Interviewer: The target is an iron-containing alcohol dehydrogenase from Lactobacillales, possibly just one domain: MEHDYNGHFAHSFYYGVTVLPQGERHLHGEIVSYGVLIVLQLAKEYDELKEIRDFMISVGLPTSLEALEIESDEDLKTVLDKAFTLDHIQTSPFEINRQMVEDAIQEVEKLNQ

The starting design is a 63-residue minibinder: MTIEEKRRIVEAYLETLSPPTRSFAETIFDYTAEDADGPISEEEALEEGADFLLLMVERYRRR

Predicted complex (target, then binder):
Amino acid sequence: MEHDYNGHFAHSFYYGVTVLPQGERHLHGEIVSYGVLIVLQLAKEYDELKEIRDFMISVGLPTSLEALEIESDEDLKTVLDKAFTLDHIQTSPFEINRQMVEDAIQEVEKLNQ
Amino acid sequence: MTIEEKRRIVEAYLETLSPPTRSFAETIFDYTAEDADGPISEEEALEEGADFLLLMVERYRRR
Repeated sequence: MEHDYNGHFAHSFYYGVTVLPQGERHLHGEIVSYGVLIVLQLAKEYDELKEIRDFMISVGLPTSLEALEIESDEDLKTVLDKAFTLDHIQTSPFEINRQMVEDAIQEVEKLNQ
Repeated sequence: MTIEEKRRIVEAYLETLSPPTRSFAETIFDYTAEDADGPISEEEALEEGADFLLLMVERYRRR
């Protein structure tokens, strides 16, 4: 595959974050970068996820929901509610549903522990 | 700085990155540039992508 992850959802995640008032305090690429970690987890590309996450840390990109100021279940729900209204999900190379994304985010967040 | 000057700097930096990391950075820039249908214009999206990648270049050099 030319891409090992669904960049489509990374962008959908970004649009979800922009619904939150605190979302405007983060650059577009910062938010999309976290979305890429979700996509890599969904695609089960764990070696690449580790490599990309390490690079993100080295340049100060956000690798946690806390860094994006998404600190409550309500905020995350708001983000995902919006993300899943977008047509971008329909063009994914594999099926993506809300539970899969929630599980993937939990796995990404475990890397911060 | 013009968008073309920003792009030149970013492209030179991208050539220094390992293939997986370069692919990641290009993906971030590419999505910003291609999603002009969102809440911002195509030109704004291209400039934000270039600014983001310039920020990464600056942070990498400072670490």

How does it sit?

Designer: The model cannot place it with confidence. Every structure and binding effect here is computed, not measured.

Interviewer: What does P39Y do, in a binder loop?

Designer: With the pose uncertain, P39 has no known partner. The modelled interface is no better or worse. Tyrosine finds no lasting target contact, so the start remains the reference, the design to beat.

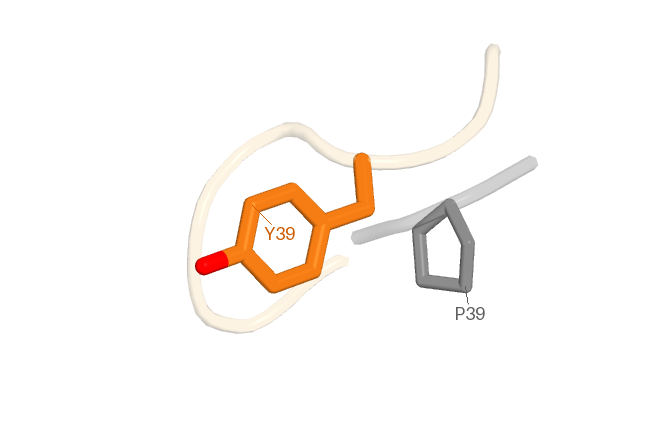
P39Y with no target residue nearby; close-ups show old side chains in gray, new ones in orange and target residues in blue. Each close-up shows one of several predicted models, with close polar atoms joined by dashes; the text goes by what most predictions agree on, which may be fewer bonds.

Interviewer: And F24Y in helix 2, G38L in the loop and R59H in helix 3, together?

Designer: None has established contacts beforehand. This mutant is less likely to bind, by the model, and is dropped. Its pose is also uncertain, so contacts cannot explain why.

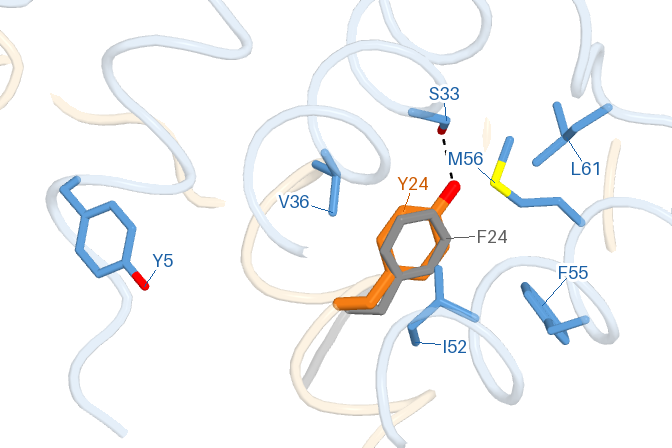
F24Y among target S33, V36, I52, F55, M56 and L61.

Interviewer: What about Y31Q, in helix 2?

Designer: Y31 has no reliable placement either. The predicted interface holds level, and the reference stays. Glutamine hydrogen-bonds to target H11 and rests against target V32, to no evident advantage.

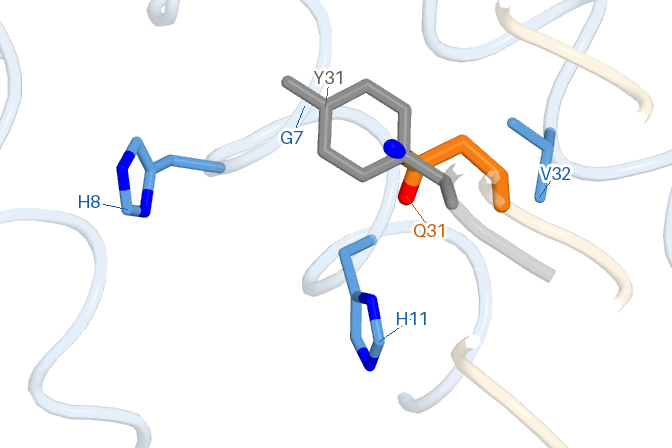
Y31Q near target H11 and V32.

Interviewer: Suppose G38L comes with M56H, in helix 3?

Designer: Again the old contacts are unknown. Binding is about as likely, by the model, so neither is kept. L38 lies against target Y15 and H28, with a backbone hydrogen bond to Y15, while H56 touches target V59 and hydrogen-bonds to its backbone.

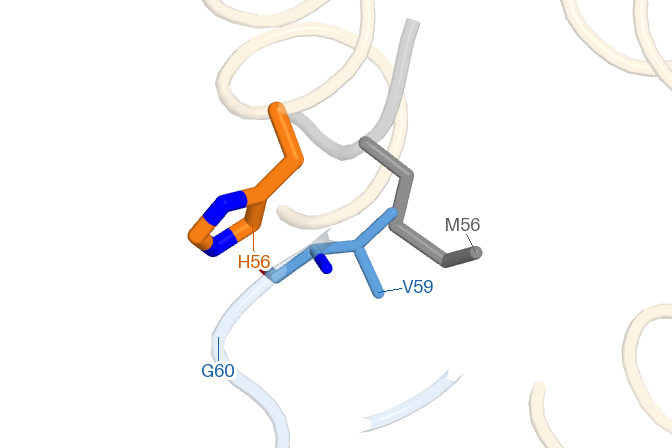
M56H beside target V59 and G60.

Interviewer: How does T21I fare, in helix 2?

Designer: T21 has no defined partners. The modelled interface improves, making this the reference. Isoleucine nestles against target E51, I52 and F55. Replacing a hydroxyl with more hydrocarbon probably suits the greasy I52 and F55.

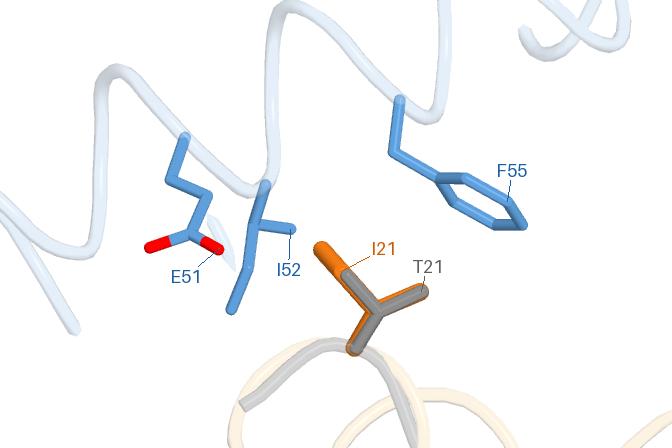
T21I with target E51, I52 and F55.

Interviewer: And R59M?

Designer: Binder R59 leans on target V59 and hydrogen-bonds to the backbone of target G60. The modelled interface deteriorates, so arginine stays. Methionine keeps no stable contact, plausibly because its side chain cannot donate that bond.

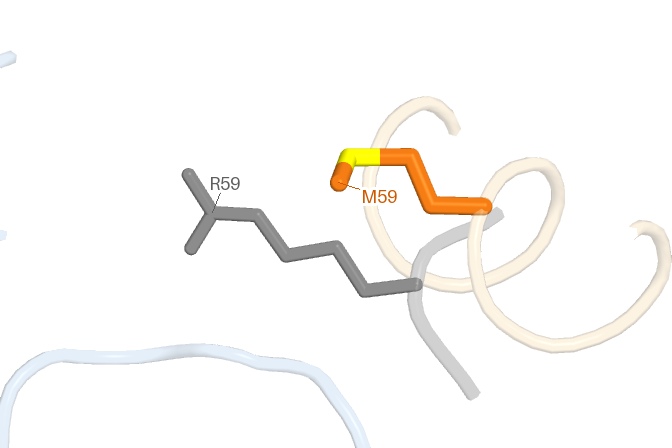
R59M, with no target residue close enough to draw.

Interviewer: What about R63E, at the binder's tip?

Designer: R63 rests on target S58. Predicted binding hardly moves, and the reference stands. Glutamate only grazes S58, and binder D37 loses its hydrogen bond to target Y15, suggesting neither contact is essential.

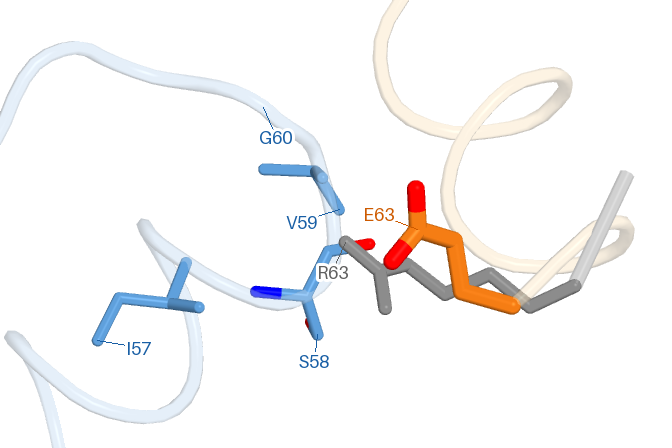
R63E near target S58 and V59.

Interviewer: What happens with P20T, in helix 2, plus M56L?

Designer: P20 touches target E51, and binder M56 sits against target V59 and L61. The mutant is more likely to bind, by the model, and becomes the reference. T20 reaches target E48, E51 and I52, hydrogen-bonding to E51, while L56 keeps methionine's partners. Binder I28 loses target G29, and binder D37 its bond to target Y15. Threonine's hydroxyl may suit this acidic edge, but the substitutions cannot be credited separately.

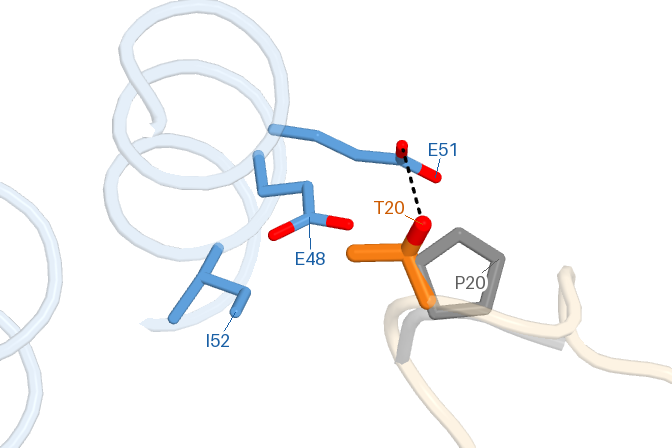
P20T with target E48, E51 and I52.

Interviewer: And I28V, in helix 2?

Designer: Binder I28 lies against target V32 and S33. The modelled interface is essentially unchanged, so isoleucine remains. The shorter valine touches target G29 instead, which this reference apparently tolerates.

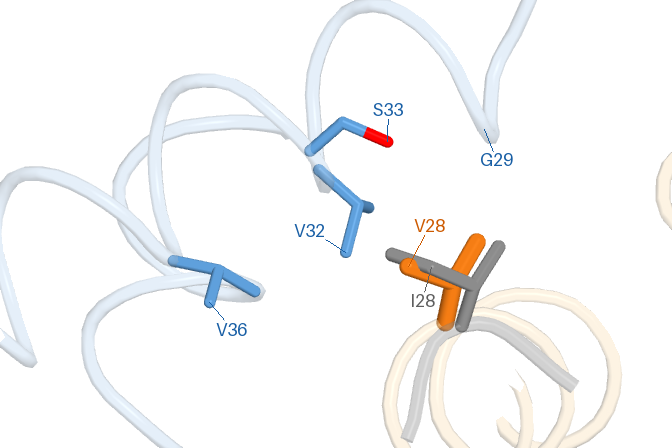
I28V near target G29, V32 and S33.

Interviewer: What does Y60H do, in helix 3?

Designer: Y60 contacts target F55 and V59. The modelled interface improves greatly, giving a new reference. Histidine keeps those partners, and binder D35 gains contact with target H11. A smaller ring may let the binder settle better, though the contacts hardly explain so large a gain.

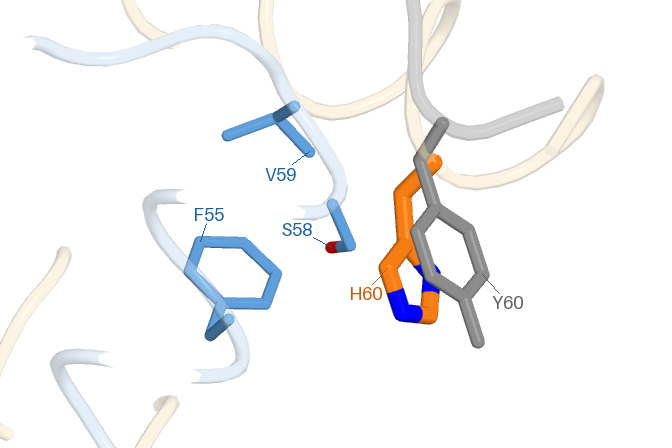
Y60H beside target F55, S58 and V59.

Interviewer: How about T27L, Y31I and T32V, all in helix 2?

Designer: T27 skims target V36, Y31 covers target A10, H11 and V32, and T32 touches and hydrogen-bonds to target H28. Binding becomes more likely, by the model, and all three enter the reference. L27 still just brushes V36, I31 keeps H11 and V32, and the binder's V32 meets H28 without the bond. A less polar helix face may fit better, but no single substitution is isolated.

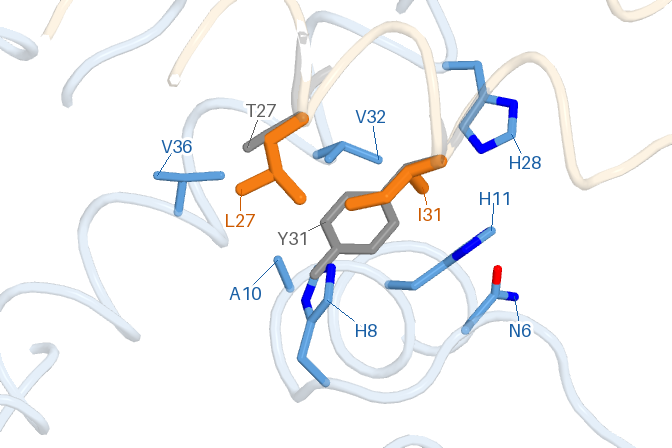
Y31I and T27L near target A10, H11, H28, V32 and V36.

Interviewer: And L55M, in helix 3, with R63Q?

Designer: L55 just reaches target L27, and R63 just reaches target S58. The prediction stays about even, and neither is adopted. Methionine packs more fully against L27, while glutamine remains marginal.

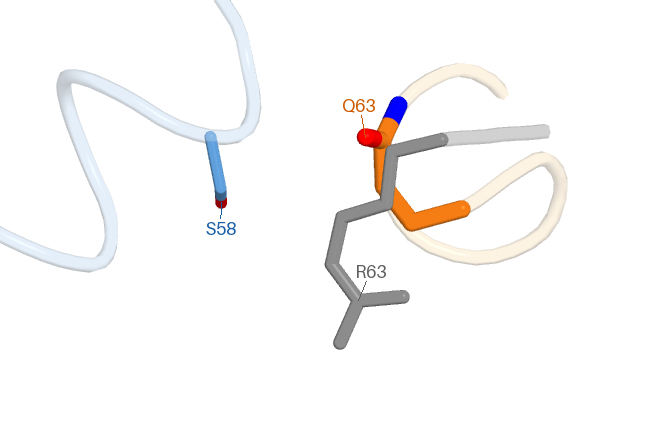
R63Q near target S58.

Interviewer: What about R63Q alone?

Designer: R63 has that same faint touch on target S58. The modelled interface shows no real change, so the reference holds. Glutamine now rests on S58 and hydrogen-bonds to its backbone, but a bond at a chain end may be worth little.

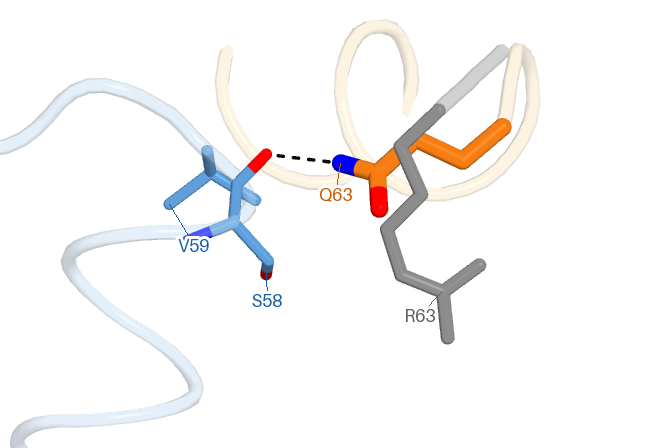
R63Q with target S58 and V59.

Interviewer: And I28V on the present reference?

Designer: Binder I28 still sits on target V32 and S33. Here the modelled interface deteriorates sharply, and valine is rejected. It touches target G29 and V32, missing S33. Binder E48 gains a hydrogen bond to target H28, and binder R59 a salt bridge with target E30, but binder F52 loses target L27 and binder H60 loses target F55. Since valine was tolerated earlier, the intervening substitutions may have made the fit depend on isoleucine's extra carbon.

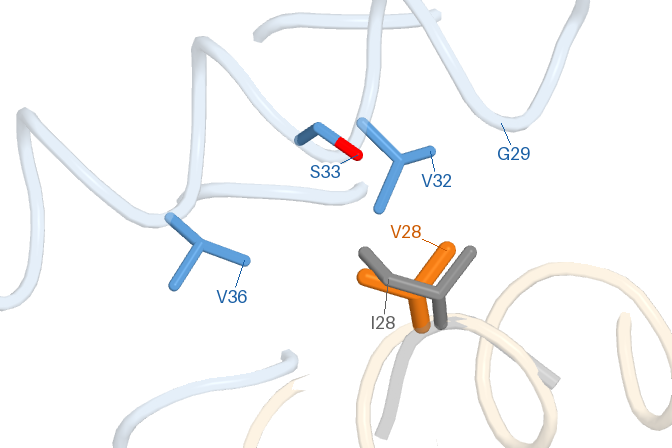
I28V among target G29, V32, S33 and V36.

Interviewer: What does L55M do by itself?

Designer: L55 is at the fringe of target L27. The mutant is no more or less likely to bind, by the model, and leucine stays. Methionine again makes fuller contact, which seems to add little.

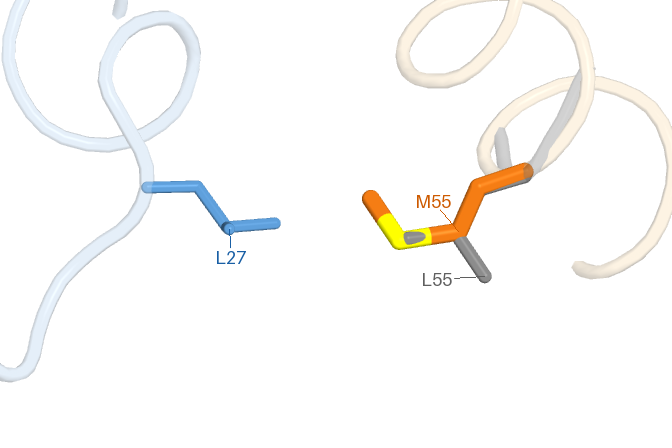
L55M beside target L27.

Interviewer: And I9E, in helix 1, with I28V?

Designer: I9 has no consistent target contact, while I28 meets target V32 and S33. This mutant is far less likely to bind, by the model, and is discarded. E9 finds no steady partner, and V28 keeps only V32. Binder E34 gains a hydrogen bond to target H11 as binder D35 loses touch with it. Valine alone does comparable damage, so it is the likelier cause.

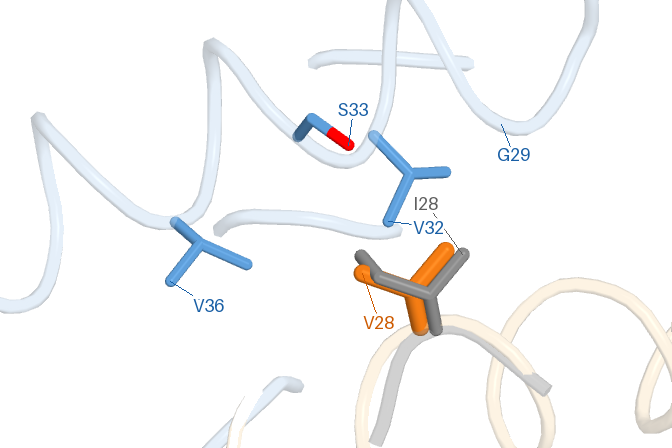
I28V near target V32, S33 and V36.

Interviewer: What about D30A, in helix 2, with R63Q?

Designer: D30 holds no steady target contact, and R63 grazes target S58. The modelled interface stays much the same, as does the reference. A30 also lacks a partner, and Q63 again touches S58 and bonds to its backbone. Both positions appear peripheral.

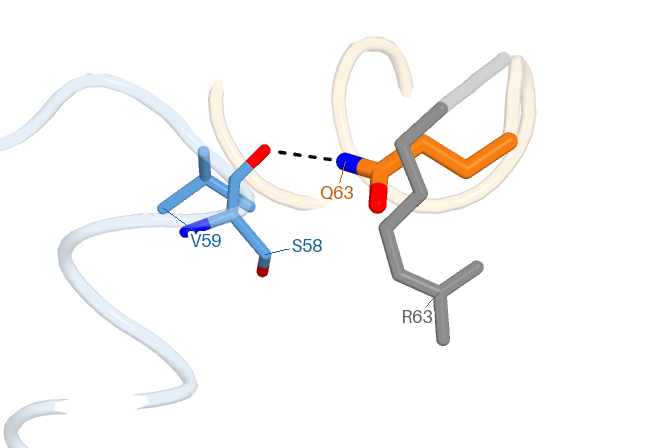
R63Q beside target S58 and V59.

Interviewer: Which design comes out best overall?

Designer: The one carrying P20T, T21I, T27L, Y31I, T32V, M56L and Y60H: MTIEEKRRIVEAYLETLSPTIRSFAELIFDIVAEDADGPISEEEALEEGADFLLLLVERHRRR

It is far more likely to bind than the start, by the model, and its predicted interface is confident.

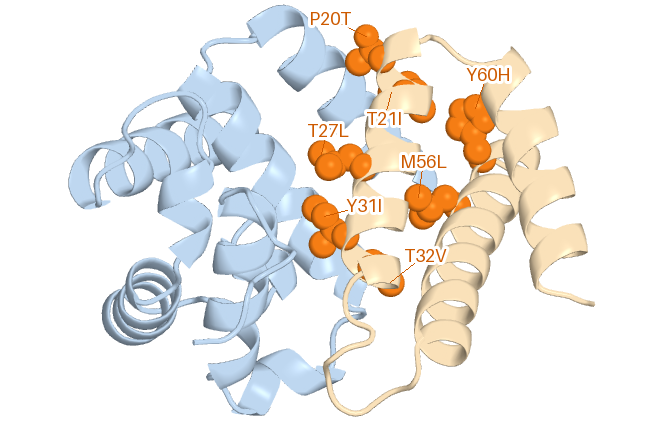
The final complex, target pale blue and binder pale orange, with side chains that differ from the start as orange spheres.

Interviewer: So what does this target want from a binder?

Designer: The predictions favor a largely nonpolar face with polar edges. In binder helix 2, I21 covers target I52 and F55, and F24 sits among target S33, V36, I52, F55, M56 and L61. Binder I28 meets target V32 and S33, while the compact, branched binder I31 and V32 reach target H11 and H28, respectively.

In helix 3, the model favors aromatic F52 against target L27, G29, E30 and L61, aliphatic L56 against target V59 and L61, and histidine over tyrosine at position 60, beside target F55 and V59. Around the rim, binder S18 and T20 offer polar groups for target E51, binder D35 hydrogen-bonds to target Y15, and binder R59 bonds to the backbone of target V59.

The predictions argue against shortening I28 to valine in this design, or replacing R59 with methionine. Extra contacts at binder positions 55 and 63 bring no predicted gain, and new polar bonds do not appear to make up for lost packing.